User: The target is a thioredoxin family protein from Burkholderiales: MDIKVLGTGCANCKATIALIDQVAQAKGVTVTLEKIEELRDIMRYGIMSTPGVVINGKVVHAGGVPSRDKIEQWFTANA

The starting antibody Fv, numbered sequentially along each chain, is: VH: EVQLVESGGGLVKPGGSLKLSCAASGFTFSIYNISWVRQTPEKRLEWVAMINSDGSIKYYPDSVKGRFTISRDNAKNTLYLQMSSLRSEDTAMYYCARFVFLEDRDYWGQGTLVTVSS VL: DIQMTQSPASQSASLGESVTITCLASQTISDNLAWYQQKPGKSPQLLIYAADNLADGVPSRFSGSGSGTKFSFKISSLQAEDFVSYYCQQYFGNRMTFGGGTKLEIK

Here is the predicted structure of the unmutated complex.
Amino acid sequence: MDIKVLGTGCANCKATIALIDQVAQAKGVTVTLEKIEELRDIMRYGIMSTPGVVINGKVVHAGGVPSRDKIEQWFTANA
Amino acid sequence: EVQLVESGGGLVKPGGSLKLSCAASGFTFSIYNISWVRQTPEKRLEWVAMINSDGSIKYYPDSVKGRFTISRDNAKNTLYLQMSSLRSEDTAMYYCARFVFLEDRDYWGQGTLVTVSS
Amino acid sequence: DIQMTQSPASQSASLGESVTITCLASQTISDNLAWYQQKPGKSPQLLIYAADNLADGVPSRFSGSGSGTKFSFKISSLQAEDFVSYYCQQYFGNRMTFGGGTKLEIK
């Protein structure tokens, strides 16, 4: 499962990556995570704040650390 | 220095149309998302459109969706707002603004006034 | 859309006093809240982003706090130039909304 995390390496961005990894491990899902950190690349996704999360080219989250429940829904919807 | 300069405001009758422009200078316009924000006579601030850096993504609030179209020409460093089916409640000062809440600064133009009146 | 309820709508205070302005979001916006100052005849200027980060050049008497749905903005030791209007703004996701504003008047 390919996930992009949009952000400049802030604390919320790191927490989001860690939580995605935790949920993926709990559900037994293999995740390929790419960090997108350059402002130019982040702006192309049209988000106003970070972290952003992109799955299959679609922004599924923007702003703040996503809830565990929201991350769990990503794995059930996009497996 | 970063500058945003709006133009194209004026008096228009209800049901009419206007096209606003925003000329950008002092930064690499083509890499930033840009917005239109209006301020009503009652001093309420209302976001009315946003466009991403290459123009492929556009967002609008329900109050203007279907009536306003944001666009940009990155070769000309210019942002546009096409307004149609104008109503009296669209009367406002219209600003273009560059918001990047990953940076410690925003930039707003001086505004252009749109008056919708019989 | 996320509704922002800003209070009070107006506030009187004296020089040197402190004031607090509150914004309530209709749903969680994490820390994606900005505060703006607007002087008469001018466009808004960013004071605070991400709930509690001062923008470049903003004096330390301005501060912000909160997360989730409740946010506060405080001016300590009010100065004459501070008696203008203030707005909160959420930028959660891809749609922005502003609070109704607070006009601060000298008593």
């Amino acid at each position: 499962m390919d996930i992009k995390v949009l952000g400049t390496g802030c604390a919320n961005c790191k927490a989001t990556i860690a939580l995605i990894d935790q949920v993926a491990q709990a559900k037994g899902v293999t995740v390929t995570l790419e960090k997108i950190e350059e402002l130019r690349d982040i702006m192309r996704y049209g988000i106003m704040s970070t972290p952003g999360v992109v799955i299959n080219g679609k922004v599924v989250h923007a702003g703040g650390v996503p809830s565990r429940d929201k991350i769990e829904q990503w794995f059930t919807a996009n497996a | 220095e970063v500058q945003l300069v709006e133009s194209g405001g004026g008096l228009v009758k209800p049901g009419g149309s206007l096209k606003l422009s925003c000329a950008a200078s002092g930064f690499t316009f083509s890499i930033y998302n840009i917005s239109w924000v209006r301020q009503t006579p009652e001093k309420r601030l209302e976001w009315v459109a946003m466009i991403n850096s290459d123009g492929s993504i556009k967002y609008y609030p329900d109050s203007v969706k279907g009536r306003f179209t944001i666009s940009r020409d990155n070769a000309k460093n210019t942002l546009y707002l096409q307004m149609s089916s104008l109503r009296s409640e669209d009367t406002a000062m219209y600003y273009c603004a560059r918001f990047v809440f990953l940076e410690d600064r925003d930039y707003w133009g001086q505004g252009t006034l749109v008056t919708v009146s019989s | 859309d996320i509704q922002m309820t800003q209070s009070p709508a107006s506030q009187s205070a004296s020089l040197g006093e402190s004031v607090t302005i509150t914004c309530l979001a209709s749903q969680t916006i994490s820390d994606n809240l900005a505060w703006y100052q607007q002087k008469p005849g001018k466009s808004p200027q960013l004071l605070i982003y991400a709930a509690d980060n001062l923008a470049d050049g903003v004096p330390s008497r301005f501060s912000g706090s909160g997360s989730g749905t409740k946010f506060s903005f405080k001016i300590s030791s009010l100065q004459a130039e501070d008696f203008v209007s203030y707005y909160c703004q959420q930028y959660f996701g891809n749609r922005m909304t502003f609070g109704g504003g607070t006009k601060l008047e000298i008593k």

Reply: All structures and binding outcomes here are computed predictions, not laboratory measurements.

User: What happens with VH S53D and F99Y?

Reply: VH S53 grazes target M43 and R44, and VH F99 rests on target M48. The variant ranks far lower than the start and has no reliable pose. A hydroxyl may suit the greasy methionine poorly, but either substitution could be responsible.

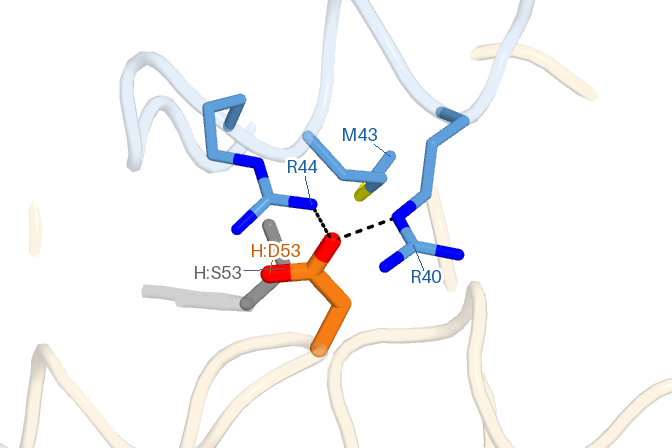
VH S53D, old side chain gray and new orange, with target R40, M43 and R44 in blue. Here and below, any dashes link polar atoms that lie close in one sampled model; only those that persist from model to model count as bonds in the text.

User: What about VL N32D with Y91I?

Reply: VL N32 hydrogen-bonds to target S49 and touches G63, while VL Y91 lies against target S49. The ranking hardly moves, so the start remains the baseline. Those contacts persist, VL D32 bonds to the target's G64 backbone, and VH F101 gains target I42, M43 and T50, all without evident benefit.

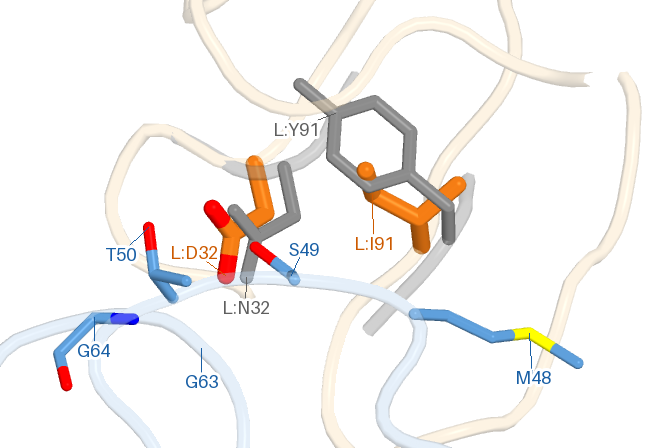
VL N32D and Y91I with target S49, G63 and G64.

User: And VH L102M with VL F92G?

Reply: VH L102 contacts target T50, and VL F92 covers target G63. By the model, binding is about as likely as before, and neither is kept. VH M102 reaches target L39 and I42 as well as T50, while VL G92 only brushes target A62. Gained and lost packing may cancel.

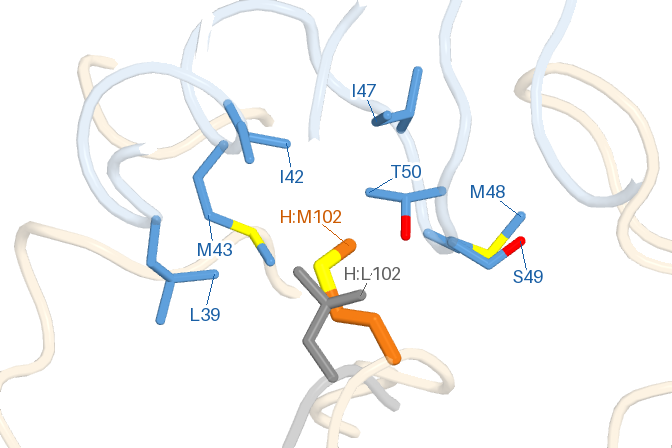
VH L102M with target L39, I42 and T50.

User: How do VH N52Q and F99L fare?

Reply: VH N52 hydrogen-bonds to the target's R44 backbone, and VH F99 meets target M48. This pair ranks lower, with no dependable pose. Glutamine may be too long for that bond, or leucine may replace the ring poorly.

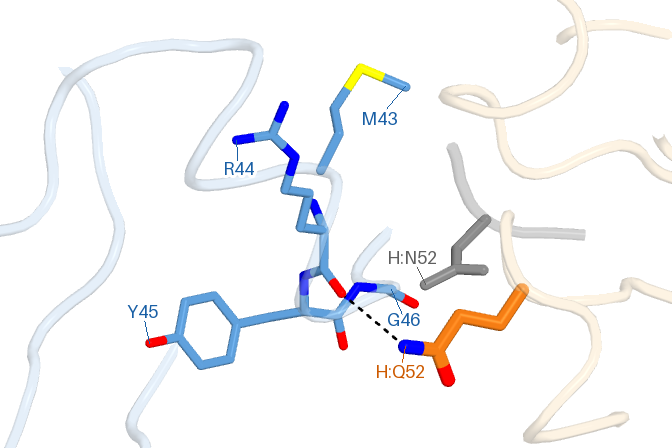
VH N52Q with target R44 and Y45.

User: What of VH D54W with VL G93L?

Reply: VH D54 forms a salt bridge with target R44, and VL G93 bonds backbone to backbone with target A62. The model finds binding less likely and cannot place the antibody confidently. Losing the charge or crowding the glycine's space could explain it.

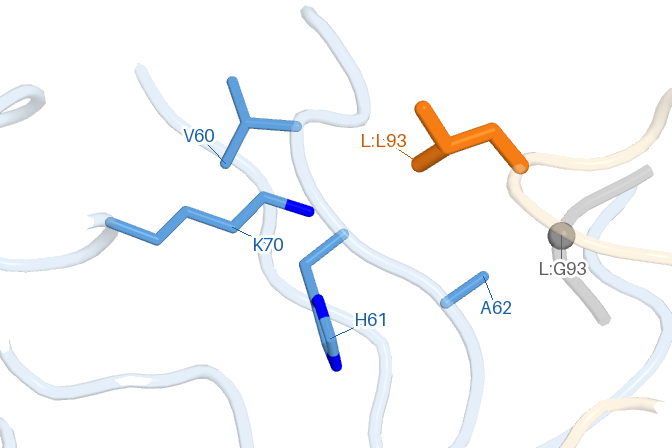
VL G93L with target H61 and A62.

User: And VH Y59L plus F101N?

Reply: VH Y59 skims target G46, and VH F101 presses on target M48. The variant falls far below the baseline. Its pose is uncertain, but trading a large hydrophobic ring for a small amide plausibly costs packing.

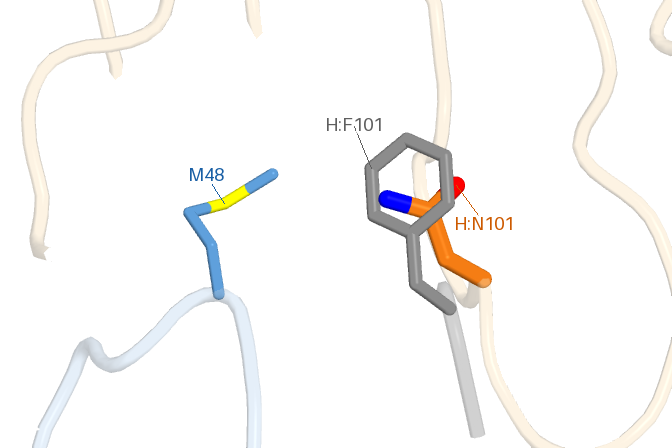
VH F101N, overlaid on the earlier design's pose, with target M48.

User: What do VH S53G and V100P do?

Reply: VH S53 lightly touches target M43 and R44, and VH V100 sits against that same methionine. Predicted binding becomes less likely, and no clear pose emerges. Glycine loosens a backbone and proline constrains it, so either might reshape its loop.

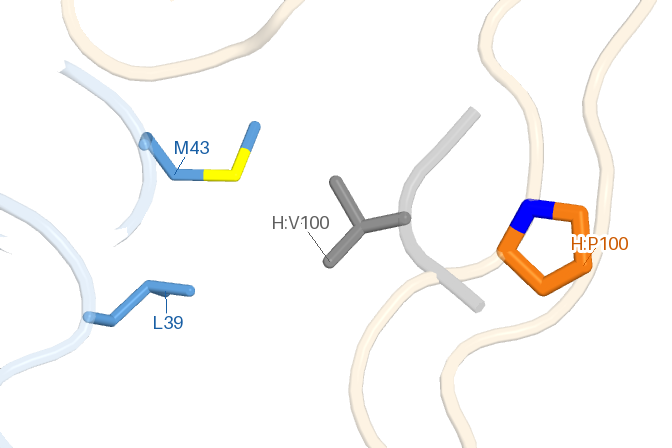
VH V100P with target L39 and M43.

User: How about VH D54Y with Y59F?

Reply: VH D54 pairs with target R44, while VH Y59 just reaches target G46. The result ranks lower, without a trustworthy pose. Both aromatic replacements of D54 remove a salt bridge, a possible shared cause, though neither is tested alone.

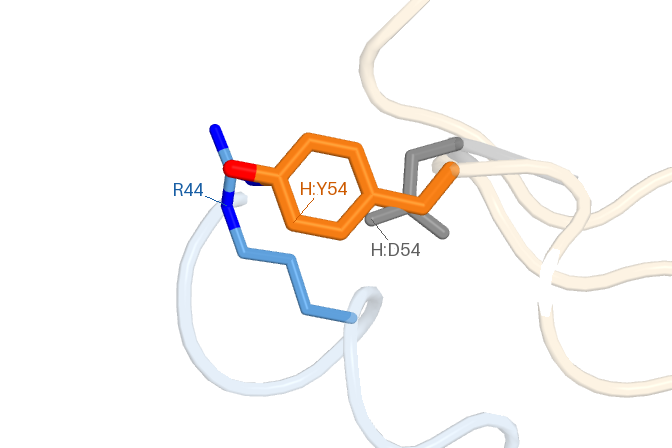
VH D54Y with target R44.

User: And VH V100K with VL Y91I?

Reply: VH V100 contacts target M43, and VL Y91 contacts target S49. This variant ranks higher and becomes the baseline. VH K100 has no stable target contact, while VL I91 keeps the packing on target S49 and bonds to it through its own backbone. VH Y32 gains target M43, and VH F101 gains target L39 and I42. The aromatic rings may settle better onto this hydrophobic helix, though neither substitution can take sole credit.

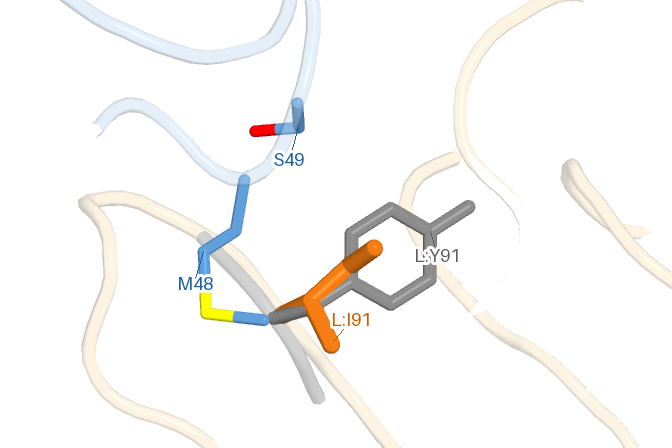
VL Y91I with target M48 and S49.

User: What happens with VH S53E and I57Y?

Reply: VH S53 borders target M43 and R44, and VH I57 leans on target Y45. Binding is far less likely, by the model, and the pose is unresolved. Larger side chains may crowd this loop, even with a target arginine nearby to attract glutamate.

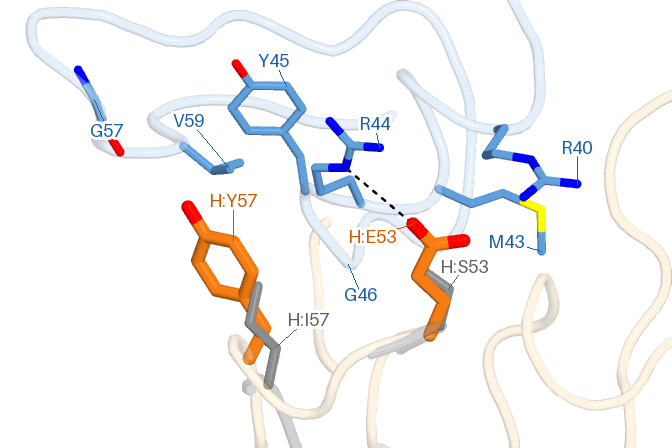
VH I57Y and S53E with target M43, R44 and Y45.

User: What about VH Y32W alone?

Reply: VH Y32 lies across target L39 and M43. The variant ranks about level, so tyrosine stays. Tryptophan touches the same residues, suggesting that the smaller ring already suffices.

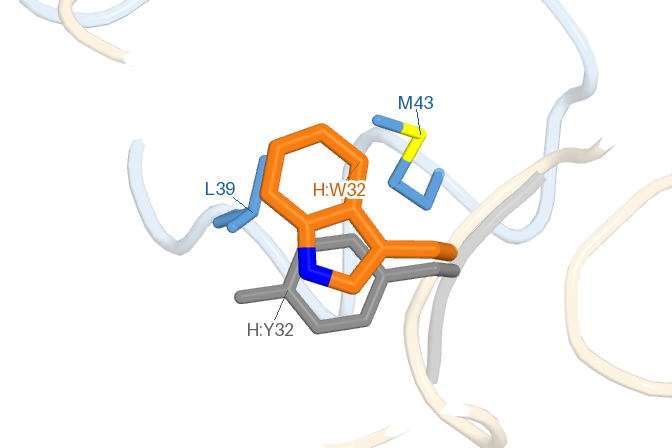
VH Y32W with target L39 and M43.

User: And VH N33K with VL F92Y?

Reply: VH N33 touches target M43 and hydrogen-bonds to the backbone of M43 and I47, while VL F92 covers target G63. The ranking drops sharply, with no reliable pose. Lysine probably cannot reproduce the short amide's bonds, although the tyrosine may contribute.

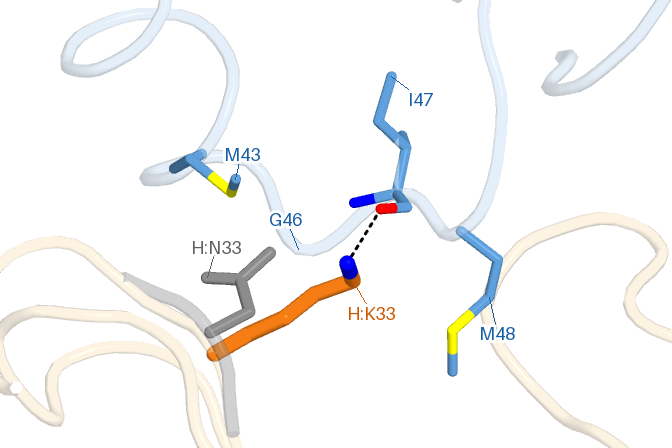
VH N33K with target M43 and I47.

User: How do VL N32D and F92G fare together?

Reply: In this baseline, VL N32 only grazes target S49, T50, G63 and G64, and VL F92 rests on G63. The model rates this variant more likely to bind, and both substitutions carry forward. VL D32 hydrogen-bonds to target S49, and VL G92 makes no lasting contact. VL I91 gains target M48 but loses its bond to S49, and VH N33 loses its bond to target M43. Removing the ring may let the light chain reseat. Each substitution appears earlier in a neutral pair, so context seems to matter.

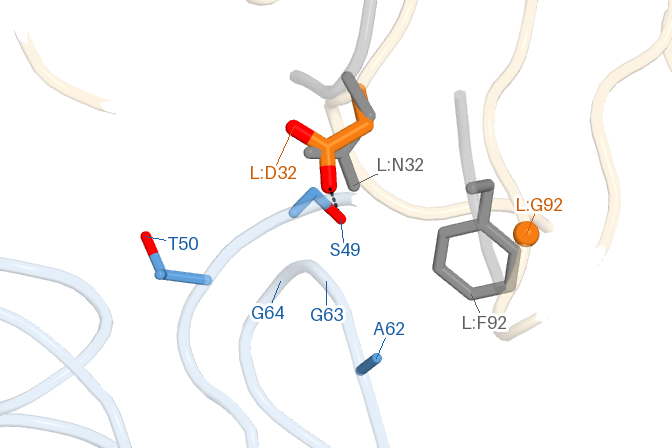
VL N32D and F92G with target S49 and G63.

User: What does VL G93T do?

Reply: VL G93 now just brushes target M48 and A62. Threonine ranks lower. It skims those residues and target G63, while VL I91 loses its packing on target M48. A branched side chain may disturb a loop shape that glycine permits.

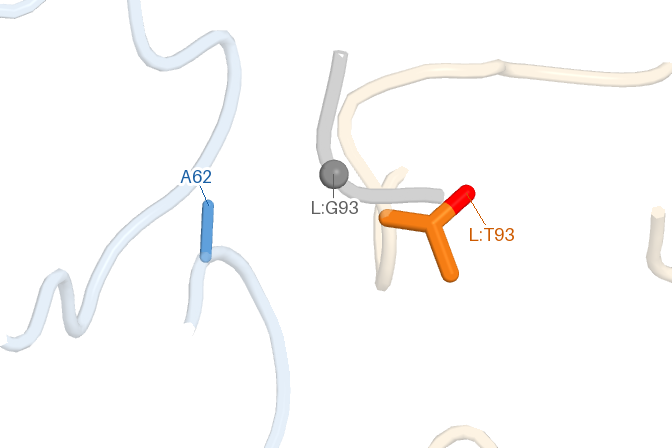
VL G93T with target A62.

User: And VL G93S with M96D?

Reply: VL G93 grazes target M48 and A62, and VL M96 packs against target M48. The pair is less likely to bind, by the model. VL S93 scarcely meets target G46 and A62, and VL D96 holds no steady contact. A carboxylate probably suits the target methionine poorly, though losing glycine may also hurt.

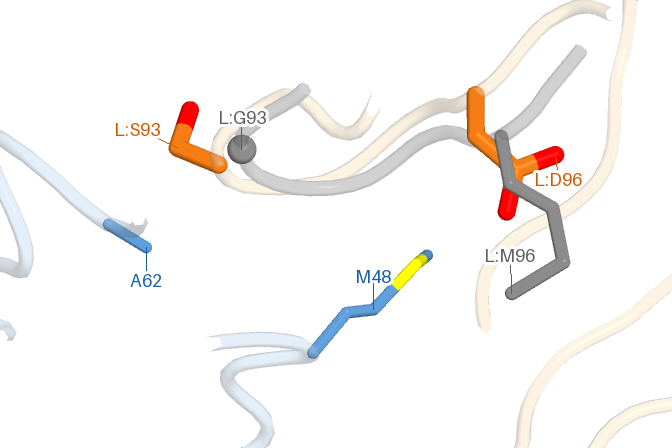
VL G93S and M96D with target M48 and A62.

User: What about VH D104E?

Reply: VH D104 has no consistent target contact. The variant ranks higher and is the new baseline. VH E104 reaches target L39, and VH N33 regains its bond to the target's M43 backbone. With charge unchanged, the extra methylene's reach is the likely benefit.

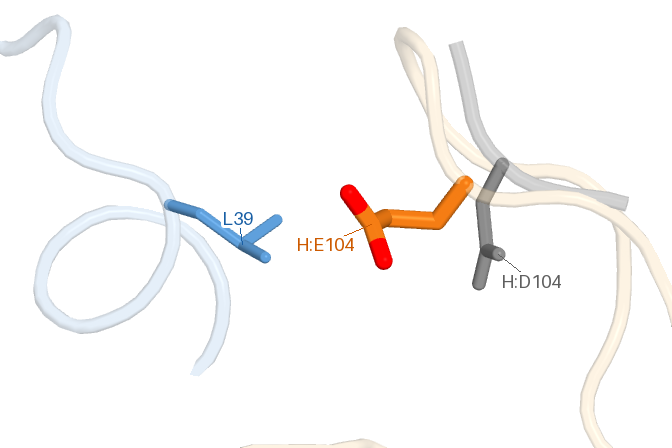
VH D104E with target L39.

User: And VH L102M with VL A51T?

Reply: VH L102 now touches target T8, while VL A51 has no stable target partner. Predicted binding becomes more likely, and both are kept. VH M102 lies against target I42 and T50, whereas VL T51 makes no steady contact. Flexible methionine may fit this surface better, but it also appears in an earlier neutral pair, and an indirect effect of threonine remains possible.

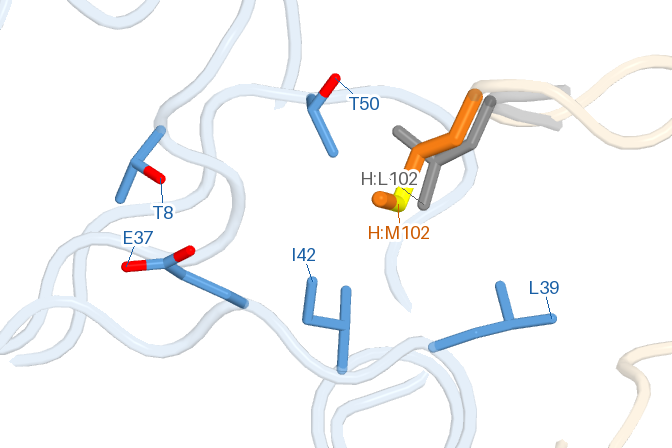
VH L102M with target T8, I42 and T50.

User: Which design is best overall?

Reply: The one combining VH V100K, L102M and D104E with VL N32D, A51T, Y91I and F92G. It ranks far higher than the start, with a confidently predicted interface: VH: EVQLVESGGGLVKPGGSLKLSCAASGFTFSIYNISWVRQTPEKRLEWVAMINSDGSIKYYPDSVKGRFTISRDNAKNTLYLQMSSLRSEDTAMYYCARFKFMEERDYWGQGTLVTVSS VL: DIQMTQSPASQSASLGESVTITCLASQTISDDLAWYQQKPGKSPQLLIYATDNLADGVPSRFSGSGSGTKFSFKISSLQAEDFVSYYCQQIGGNRMTFGGGTKLEIK

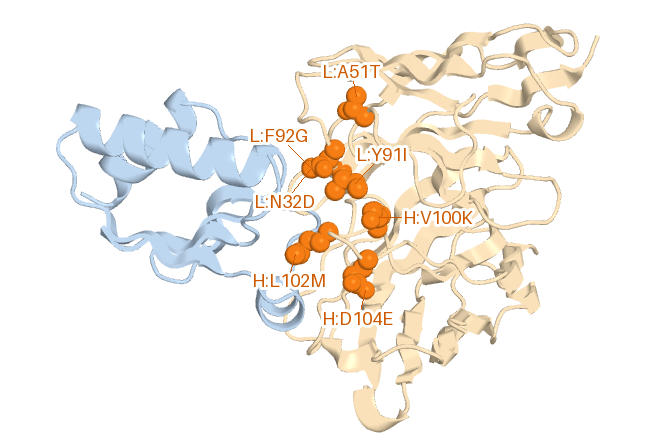
The final complex, target pale blue and binder pale orange, with substituted side chains as orange spheres.

User: What does this target want from a binder?

Reply: The predictions favor hydrophobic cover for target L39, I42, M43 and M48. An aromatic ring at VH F101 spans all four in the final design. VH Y32, a flexible M102 and the longer acid E104 help cover the helical part, while VH W47 and M50 and VL I91 and M96 surround target M48. VH I31 and I57 add packing on target R40 and Y45.

Short polar side chains supply the hydrogen bonds: VH N33 and N52 to the target backbone at I47 and R44, and VL D31 and D32 to target N12 and S49. Glycine is favored at VL 93, and at VL 92 alongside D32.

The predictions disfavor threonine at VL 93. With less certainty, because the evidence comes from pairs, they also argue against polar replacements around target M48, longer side chains at VH 33 and 52, aromatics at VH 54, and replacing VH S53 or F99.